# Nanobody variants against a DUF5069 domain-containing protein

The target is a DUF5069 domain-containing protein from a Verrucomicrobiota bacterium.

Target sequence: MSNEKVLALAPNLTRCAPRSVRSPLGPYGAIAARALDKCRAEIAGCAGPYHYNCPLDRAFFNFTKIDAAEFKTFVATGANDQEVADWAANKSRVRDARLILLWNLRFRFHPINLILEFDDWLHVRRNGRKARDRAERQI

Starting nanobody binder (both chains are numbered sequentially): QVQLVESGGGLVQSGDSLRLSCTASGRTSSITSMGWYRQAPGKRRELVADIDIYGSIYYADSVKGRFTISRDNTKDTVYLQMNSLKPEDTAVYYCNAYDLDIFENYWGKGTQVTVSS

Predicted complex (target, then binder):
């Protein structure tokens, strides 16, 4: 039941990239949606080269003081994006919207974004090559 | 680059009070919150209380109504007033500060609080 819900929501990160660092999840305008994609993919066994609770994800968990293992336990129940966003906002030590907005702004201009975009692009490009190679052999 | 120094721990009896203090020094301008964690033997470090630069406060459910976090006017010192202490409050208490510039936390060395029954 909850396993099937997670499997339905999990992206296949062996073939695609997680959501952008700038993708929103509830009040969090950075990282959280991407971390959720990686969390679901790890639970579903399709994380590919992506690692849940990497140093980037820890910037979110360090800010909110949400335990990364507790987050994963909640995601494993099959919670959808809105349910995860609500849960995270309730668990977060950070309640002041002004501090969240300040944190969001700091990440929008962080140079890590260029590195992640390049890595995601390269990953997707490599998967396209693998798929093309398989199609050529099937003739 | 930021140092956190805790004080005020000790051995007390059940029902007693203690006041912890933590002073941040160094480059504190990017610190946006300060607070307290605790870790009992064999358990995970848990968040106890936190206060941010806008004055918003968080308490763990286990300490609500018994513990009070506050800070001085400079925002470099935070206090944890711990009333009605119980043996389950026994832990090492760590000061914590969040640095928005590096997206990381600073930690103090910890101060032992022991509550005997």
């Amino acid at each position: 039941m909850s396993n099937e819900k997670v499997l339905a929501l999990a992206p296949n990160l062996t073939r695609c990239a997680p959501r952008s660092v700038r993708s929103p999840l509830g009040p969090y305008g950075a990282i959280a949606a991407r971390a959720l994609d990686k969390c679901r993919a790890e639970i579903a066994g399709c994380a590919g080269p992506y690692h849940y609770n990497c140093p980037l994800d820890r910037a979110f968990f360090n800010f909110t003081k949400i335990d990364a293992a507790e987050f994963k336990t909640f995601v494993a129940t099959g919670a959808n994006d809105q349910e995860v966003a609500d849960w995270a906002a309730n668990k977060s030590r950070v309640r002041d919207a002004r501090l969240i907005l300040l944190w969001n702004l700091r990440f929008r201009f962080h140079p890590i974004n260029l590195i992640l975009e390049f890595d995601d692009w390269l990953h997707v490009r490599r998967n396209g090559r693998k798929a093309r190679d398989r199609a050529e052999r099937q003739i | 680059q930021v140092q956190l120094v805790e004080s005020g721990g000790g051995l007390v009896q059940s029902g007693d009070s203690l006041r912890l203090s933590c002073t941040a020094s160094g480059r504190t301008s990017s610190i946006t919150s300060m607070g307290w964690y605790r870790q009992a033997p064999g358990k995970r470090r848990e968040l106890v209380a936190d206060i941010d630069i806008y004055g918003s406060i968080y308490y763990a459910d286990s300490v609500k109504g018994r513990f009070t976090i506050s800070r001085d006017n400079t925002k470099d010192t935070v206090y944890l007033q711990m009333n009605s202490l119980k043996p389950e409050d026994t832990a090492v208490y760590y000061c914590n500060a969040y640095d928005l510039d590096i997206f990381e936390n600073y930690w103090g060395k910890g101060t032992q609080v022991t509550v005997s029954s």

All structures and binding effects here are predicted by computation rather than measured.

## 1. Y54L

Y54L likely disfavors complex formation strongly. The binder's Tyr54, in CDR2, rests against the target's Asp96, Arg98 and Leu99, and with leucine the model finds no reliable binding position. Leucine is hydrophobic but shorter and branched, so it probably cannot cover this mixed surface as a flat ring does. The starting sequence remains the working design.

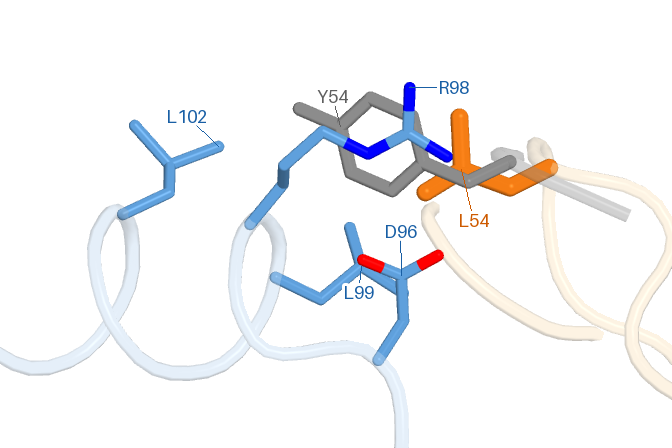
Y54L beside target Asp96, Arg98, Leu99 and Leu102, with the old side chain in gray, the new one in orange and the target's residues in blue. Here and below, any dashes link polar atoms that lie close in one sampled model; the text counts only contacts that most of the models share.

## 2. Y98R

Assuming the binder acquires Y98R, the complex is expected to be much less stable. Tyr98, in the binder's CDR3, lies against the target's Asn62, Phe63 and Trp103 and hydrogen bonds to that tryptophan. The arginine variant cannot be placed with confidence. A flexible, positively charged chain is plausibly a poor substitute for a ring on this largely aromatic patch. The mutation is dropped.

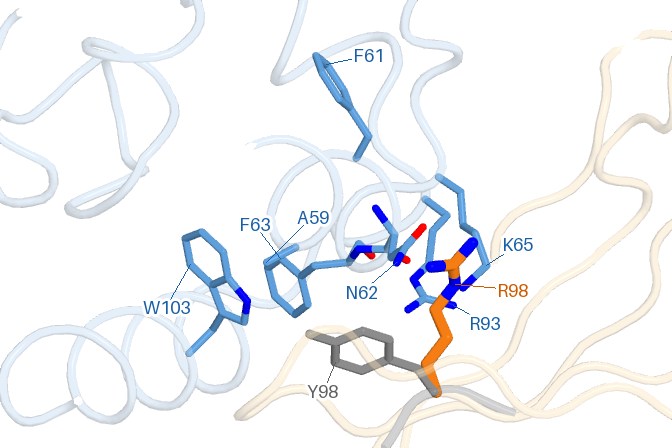
Y98R, laid onto the earlier design's pose, near target Asn62, Phe63, Lys65, Arg93 and Trp103.

## 3. Y54F and Y98F

Y54F with Y98F comes out as a predicted gain. Each mutation removes a hydroxyl and keeps the ring. The binder's Phe54 retains the target's Asp96, Arg98 and Leu99 and adds Leu102. Binder Phe98 stays against the target's Asn62 and Phe63 but loses both contact and hydrogen bond with Trp103.

Nearby, binder Phe103 gains a backbone hydrogen bond to target Asn62 and leaves target His110, while binder Glu104 loses its hydrogen bond to Asn62. Neither hydroxyl appears essential. Wider hydrophobic contact at position 54 may help, but the credit cannot be divided. Both mutations enter the working design.

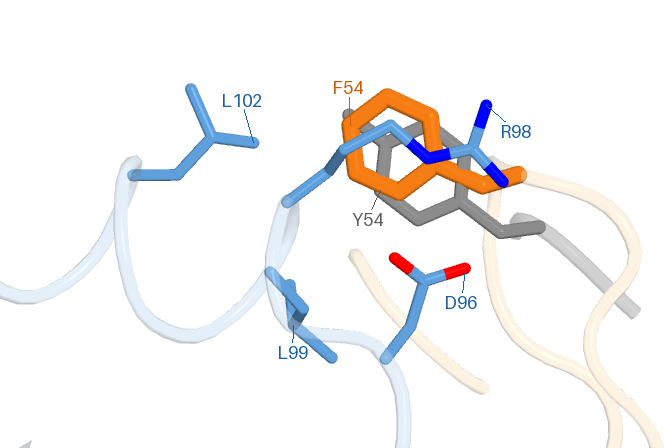
Y54F beside target Asp96, Arg98, Leu99 and Leu102.

## 4. F54G

Once F54G is in the sequence, predicted affinity is much lower. Glycine removes the whole side chain that spans the target's Asp96, Arg98, Leu99 and Leu102, and no dependable complex emerges. Lost packing is the simplest explanation, though a more flexible CDR2 could contribute. The binder keeps Phe54.

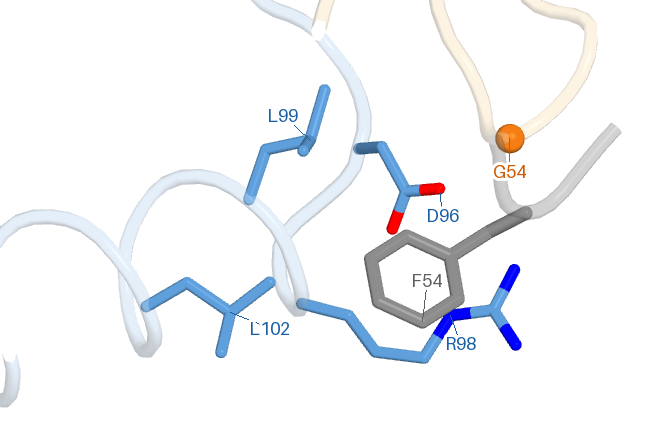
F54G with target Asp96, Arg98, Leu99 and Leu102.

## 5. F54E and F103Y

F54E together with F103Y likely works strongly against complex formation, and the binder's position becomes uncertain. F54E replaces a ring with a negative charge beside the target's Asp96 and its leucines. F103Y adds a hydroxyl to a CDR3 ring that touches the target's Ala59, Trp103, Arg106 and Phe107, while its backbone bonds to target Asn62. Either could disturb a close fit, and this variant does not separate them. Neither is kept.

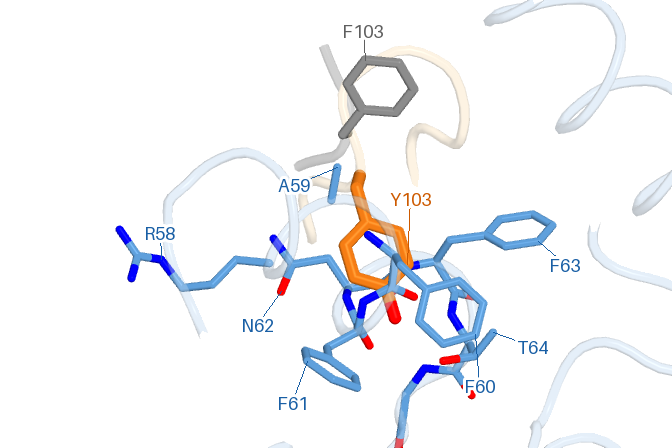
F103Y, laid onto the earlier design's pose, near target Ala59, Asn62 and Phe63.

## 6. S33D and F98L

If the binder takes on S33D and F98L, the modelled complex is far less stable. Binder Ser33, in CDR1, hydrogen bonds to the target's Arg93, and binder Phe98 meets the target's Asn62 and Phe63. Aspartate might in principle pair with the arginine, but the variant has no trustworthy bound arrangement in which to check. Losing the ring at 98 or adding a charge at 33 could be responsible. The working design is unchanged.

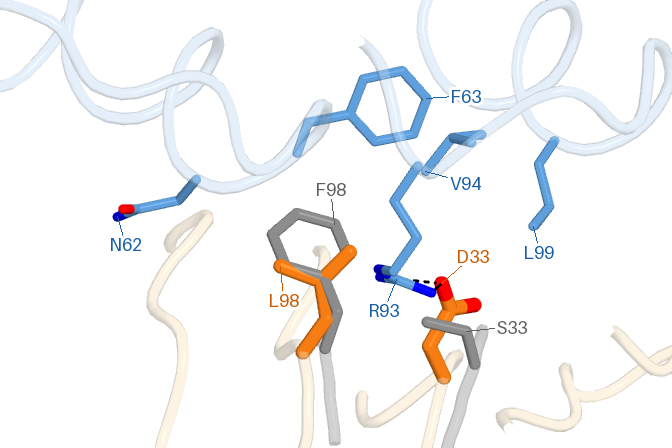
F98L and S33D among target Asn62, Phe63, Arg93 and Leu99.

## 7. S30G and T32I

For S30G with T32I, the computed verdict is a loss. Both lie in the binder's CDR1, where position 30 has no lasting target contact as serine or glycine. Thr32 touches the target's Leu99, and the larger isoleucine also reaches target Phe63.

Elsewhere, binder Ile53 gains contact with target Leu99, and binder Phe103 with target His110. However, binder Ser56 leaves target Asp96, and Phe103 loses its backbone hydrogen bond to target Asn62. The extra hydrophobic contact may come at the cost of fit elsewhere, or glycine may loosen the loop. Both mutations are discarded.

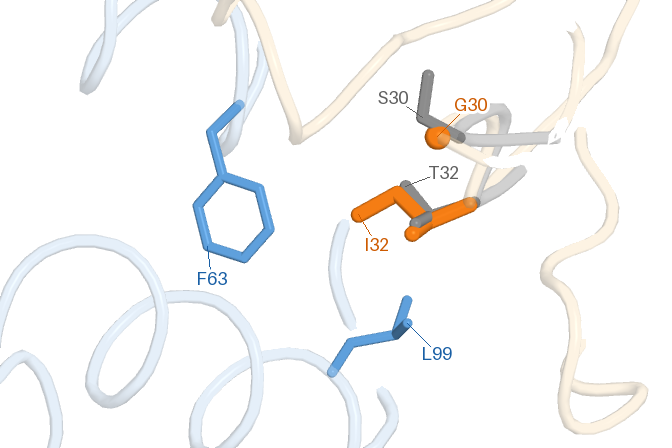
T32I and S30G, with target Phe63 and Leu99.

## 8. L100Q

With L100Q in place, affinity is expected to be much lower. The binder's Leu100, in CDR3, nestles among the target's Phe63, Leu102, Trp103 and Arg106. Glutamine leaves the model without a settled complex. Its amide would presumably give up water in these mostly nonpolar surroundings without finding good hydrogen-bond partners. Leu100 stays.

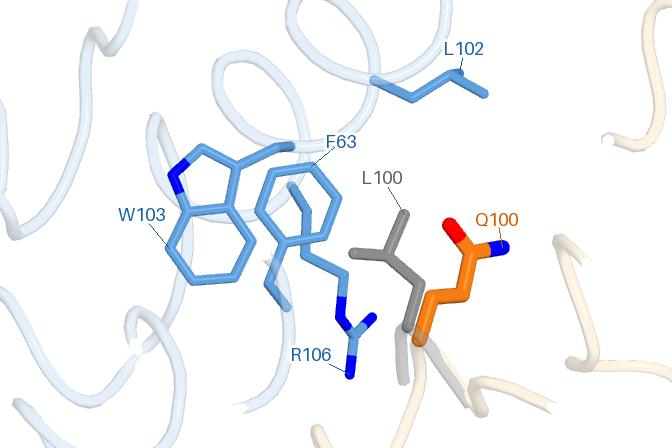
L100Q among target Phe63, Leu102, Trp103 and Arg106.

## 9. F54G and E104L

F54G combined with E104L likely hinders complex formation severely, and no credible binding position is found. The binder again loses its ring against the target's Asp96, Arg98, Leu99 and Leu102, while the replaced Glu104, in CDR3, only grazes target Asn62. F54G alone already has this effect, so the variant shows only that E104L does not rescue it. Neither is carried forward.

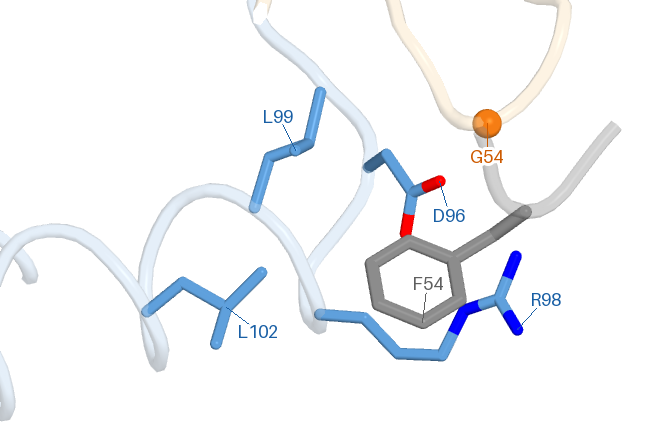
F54G near target Asp96, Arg98, Leu99 and Leu102.

## 10. S33N

Assuming the binder acquires S33N, the complex is predicted to be much more stable. Binder Ser33 hydrogen bonds to the target's Arg93, whereas asparagine lies against that arginine without the bond. Around it, binder Phe98 gains contact with Arg93, binder Asn105 gains a hydrogen bond to it, and binder Ser56 gains one to target Asp96.

The slightly larger, neutral side chain may hold Arg93 where CDR3 can also engage it. As the only mutation, S33N earns the credit, although the benefit seems spread over its neighbors. It joins Y54F and Y98F in the working design.

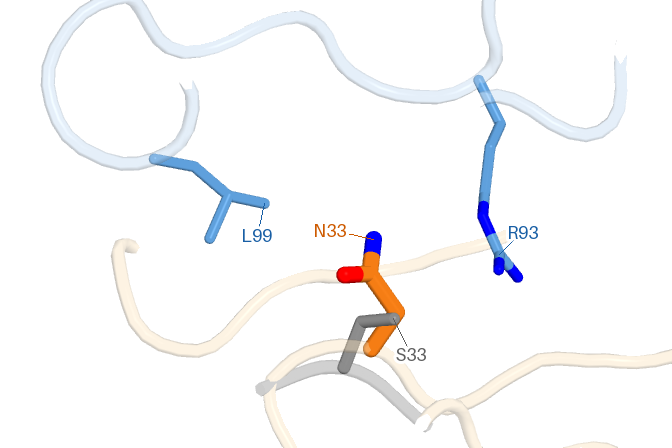
S33N beside target Arg93 and Leu99.

## 11. F54I

F54I registers as a large predicted loss. The binder's Phe54 covers the target's Asp96, Arg98, Leu99 and Leu102, but the isoleucine variant has no well-defined placement. Taken with the earlier leucine result, this suggests that the site needs an aromatic ring's reach and flatness as well as hydrophobicity. Phe54 is retained.

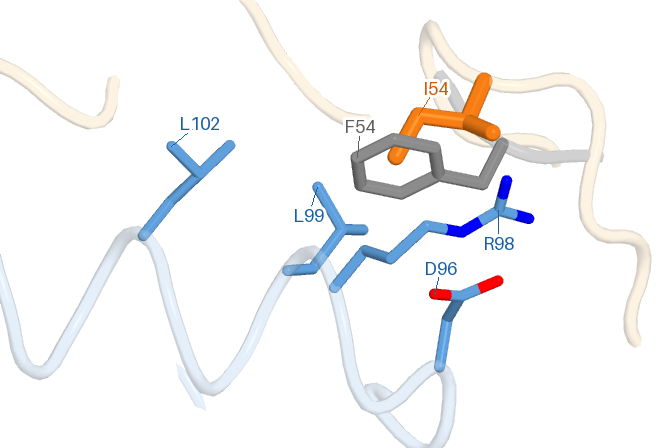
F54I against target Asp96, Arg98, Leu99 and Leu102.

## 12. N96W

Once N96W is introduced, computed affinity falls sharply. The binder's Asn96, at the base of CDR3, hydrogen bonds to the target's Arg93. With tryptophan, the model cannot seat the binder reliably. The bulky ring probably removes that bond and crowds the binder residues gathered around the arginine. Asn96 stays.

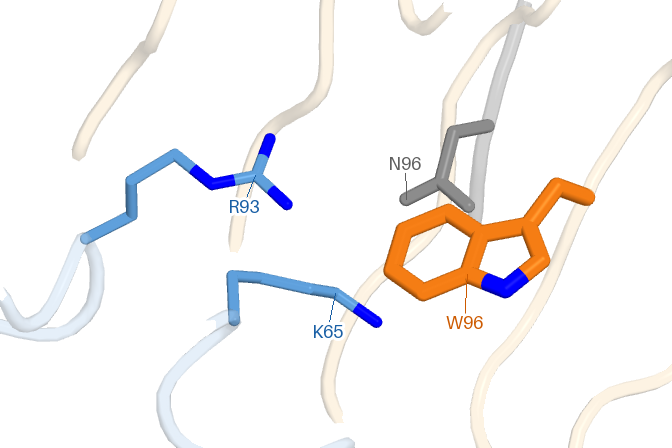
N96W near target Lys65 and Arg93.

## 13. F98P and D101S

The pair F98P and D101S likely disfavors complex formation heavily, leaving no convincing bound structure. Both are in the binder's CDR3. Phe98 now touches the target's Asn62, Phe63 and Arg93, and Asp101 holds target Arg106 through a salt bridge and a backbone hydrogen bond. Proline removes the aromatic ring and constrains the backbone, while serine removes the charge. Either could explain the result, and both are dropped.

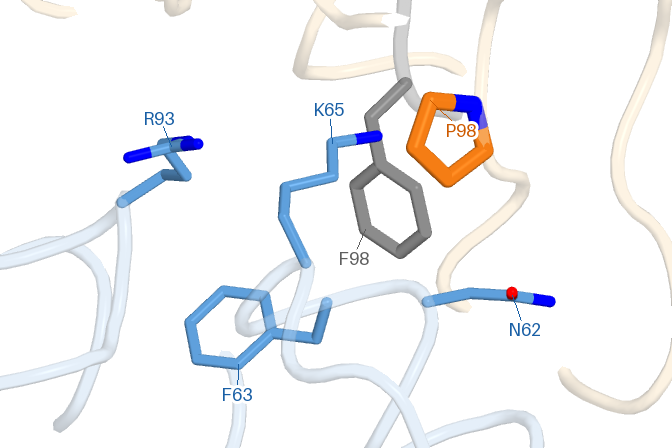
F98P with target Asn62, Phe63, Lys65 and Arg93.

## 14. F54E

Should the binder acquire F54E alone, the complex is expected to be much less stable. The ring against the target's Asp96, Arg98, Leu99 and Leu102 is gone, and the binding position is again unresolved. Any attraction to Arg98 seems insufficient to offset lost packing and a like charge near Asp96. F54E could therefore account for variant 5 by itself, leaving the effect of F103Y unknown. The working design keeps Phe54.

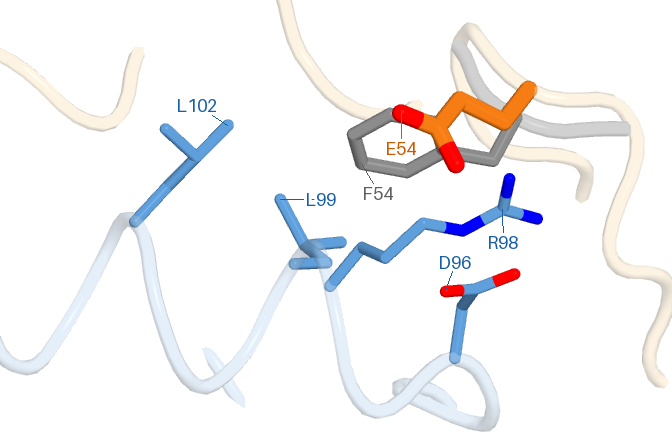
F54E, laid onto the earlier design's pose, beside target Asp96, Arg98, Leu99 and Leu102.

## 15. Y58F

The predicted verdict on Y58F is roughly neutral. The binder's Tyr58, in CDR2, lies against the target's Arg93 and Arg95, while phenylalanine keeps only Arg95. The hydroxyl and this particular contact with Arg93 appear to add little, perhaps because other binder residues already hold that arginine. With no clear gain, Tyr58 remains.

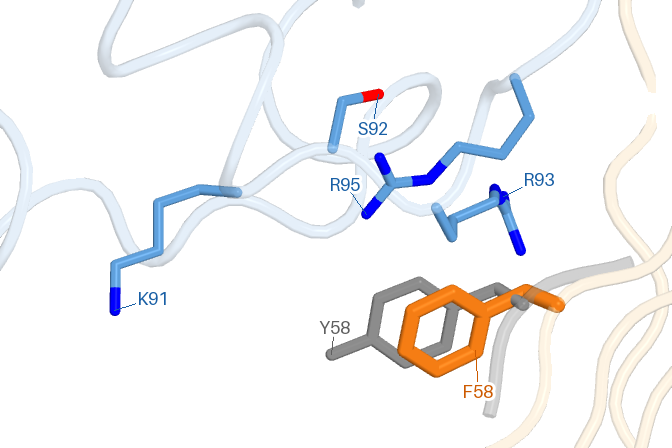
Y58F near target Lys91, Ser92, Arg93 and Arg95.

## 16. S56R and L100M

With S56R and L100M in the sequence, modelled affinity is far lower. Binder Ser56, in CDR2, touches and hydrogen bonds to the target's Asp96. Arginine contacts both Asp96 and target Arg95, but loses the hydrogen bond and forms no salt bridge. Binder Met100 keeps leucine's contacts with the target's Phe63, Leu102 and Trp103.

Elsewhere, binder Phe54 loses target Leu102, and binder Asp101 loses its salt bridge to target Arg106. A long positive side chain beside Arg95 may shift the binder, but methionine's different shape could also be responsible. Neither mutation is adopted.

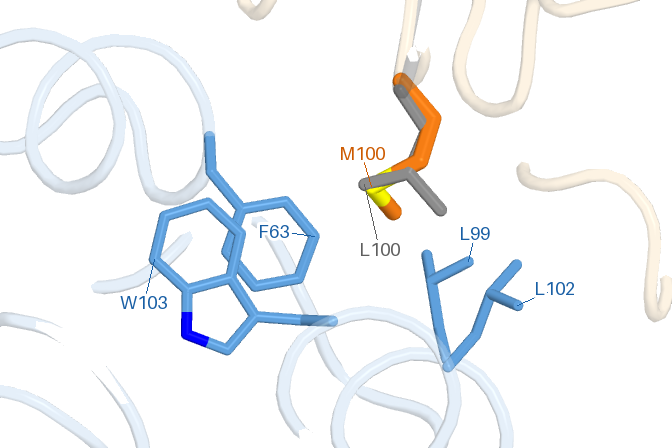
L100M among target Phe63, Leu99, Leu102 and Trp103.

## 17. D52T and N105T

D52T with N105T likely weakens complex formation greatly. Binder Asp52, in CDR2, touches the target's Leu99 and sits near the like charge of target Asp96. Threonine keeps the leucine contact and hydrogen bonds to Asp96, which looks favorable locally. In CDR3, however, binder Asn105 hydrogen bonds to target Arg93 and the backbone of target Asn62, whereas threonine merely brushes Asn62.

The binder's Asn33 and Phe98 also lose target Arg93, and its framework Tyr37 loses target Lys65. Disruption around Arg93 plausibly outweighs the relief of charge repulsion, though neither mutation is tested alone. Both are dropped.

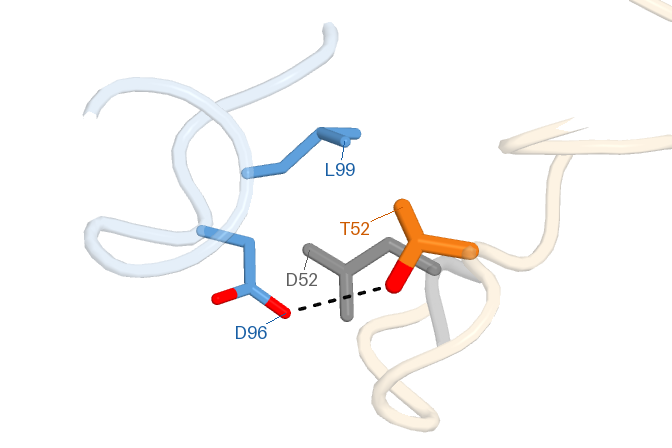
D52T beside target Asp96 and Leu99.

## The final design

The best design is variant 10, carrying S33N, Y54F and Y98F. It is predicted to bind far better than the starting nanobody, with a confidently modelled interface.

Final sequence: QVQLVESGGGLVQSGDSLRLSCTASGRTSSITNMGWYRQAPGKRRELVADIDIFGSIYYADSVKGRFTISRDNTKDTVYLQMNSLKPEDTAVYYCNAFDLDIFENYWGKGTQVTVSS

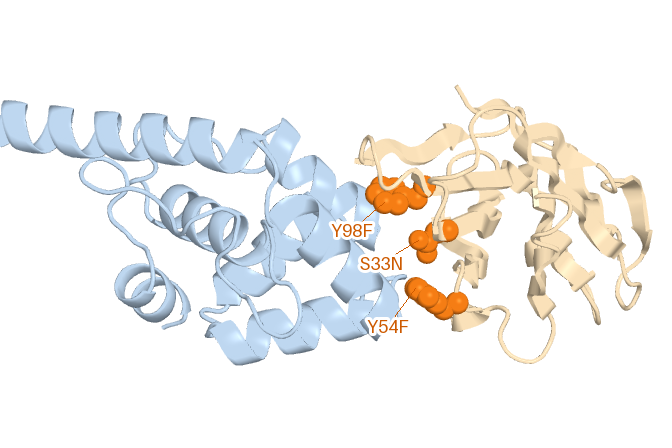
The whole final complex, with the target in pale blue, the binder in pale orange and side chains that differ from the start as orange spheres.

## What this target wants from a binder

The predictions favor an aromatic ring at binder position 54, spanning the target's Asp96, Arg98, Leu99 and Leu102. In CDR3, they favor a ring at 98 against target Asn62 and Phe63, and a hydrophobic leucine at 100 against target Phe63, Leu102 and Trp103. The binder's Phe103 extends this packing to target Phe107, and its Asp101 pairs with target Arg106, although neither is varied alone.

Around the target's Arg93, the predictions favor compact polar side chains, with asparagine at binder position 33 giving the clearest single gain. Binder Asn96 and Asn105 hydrogen bond to that arginine, Asp50 forms a salt bridge with it, and Phe98 and framework Leu47 lie against it. Nearby, binder Ser56 bonds to target Asp96, and position 58 accepts tyrosine or phenylalanine.

On the binder, the predictions argue against glycine, aliphatic or acidic residues at 54, arginine at 98, glutamine at 100 and tryptophan at 96. They also caution against changes that add a local contact while loosening the binder's hold on the target's Asn62, Arg93 or Arg106.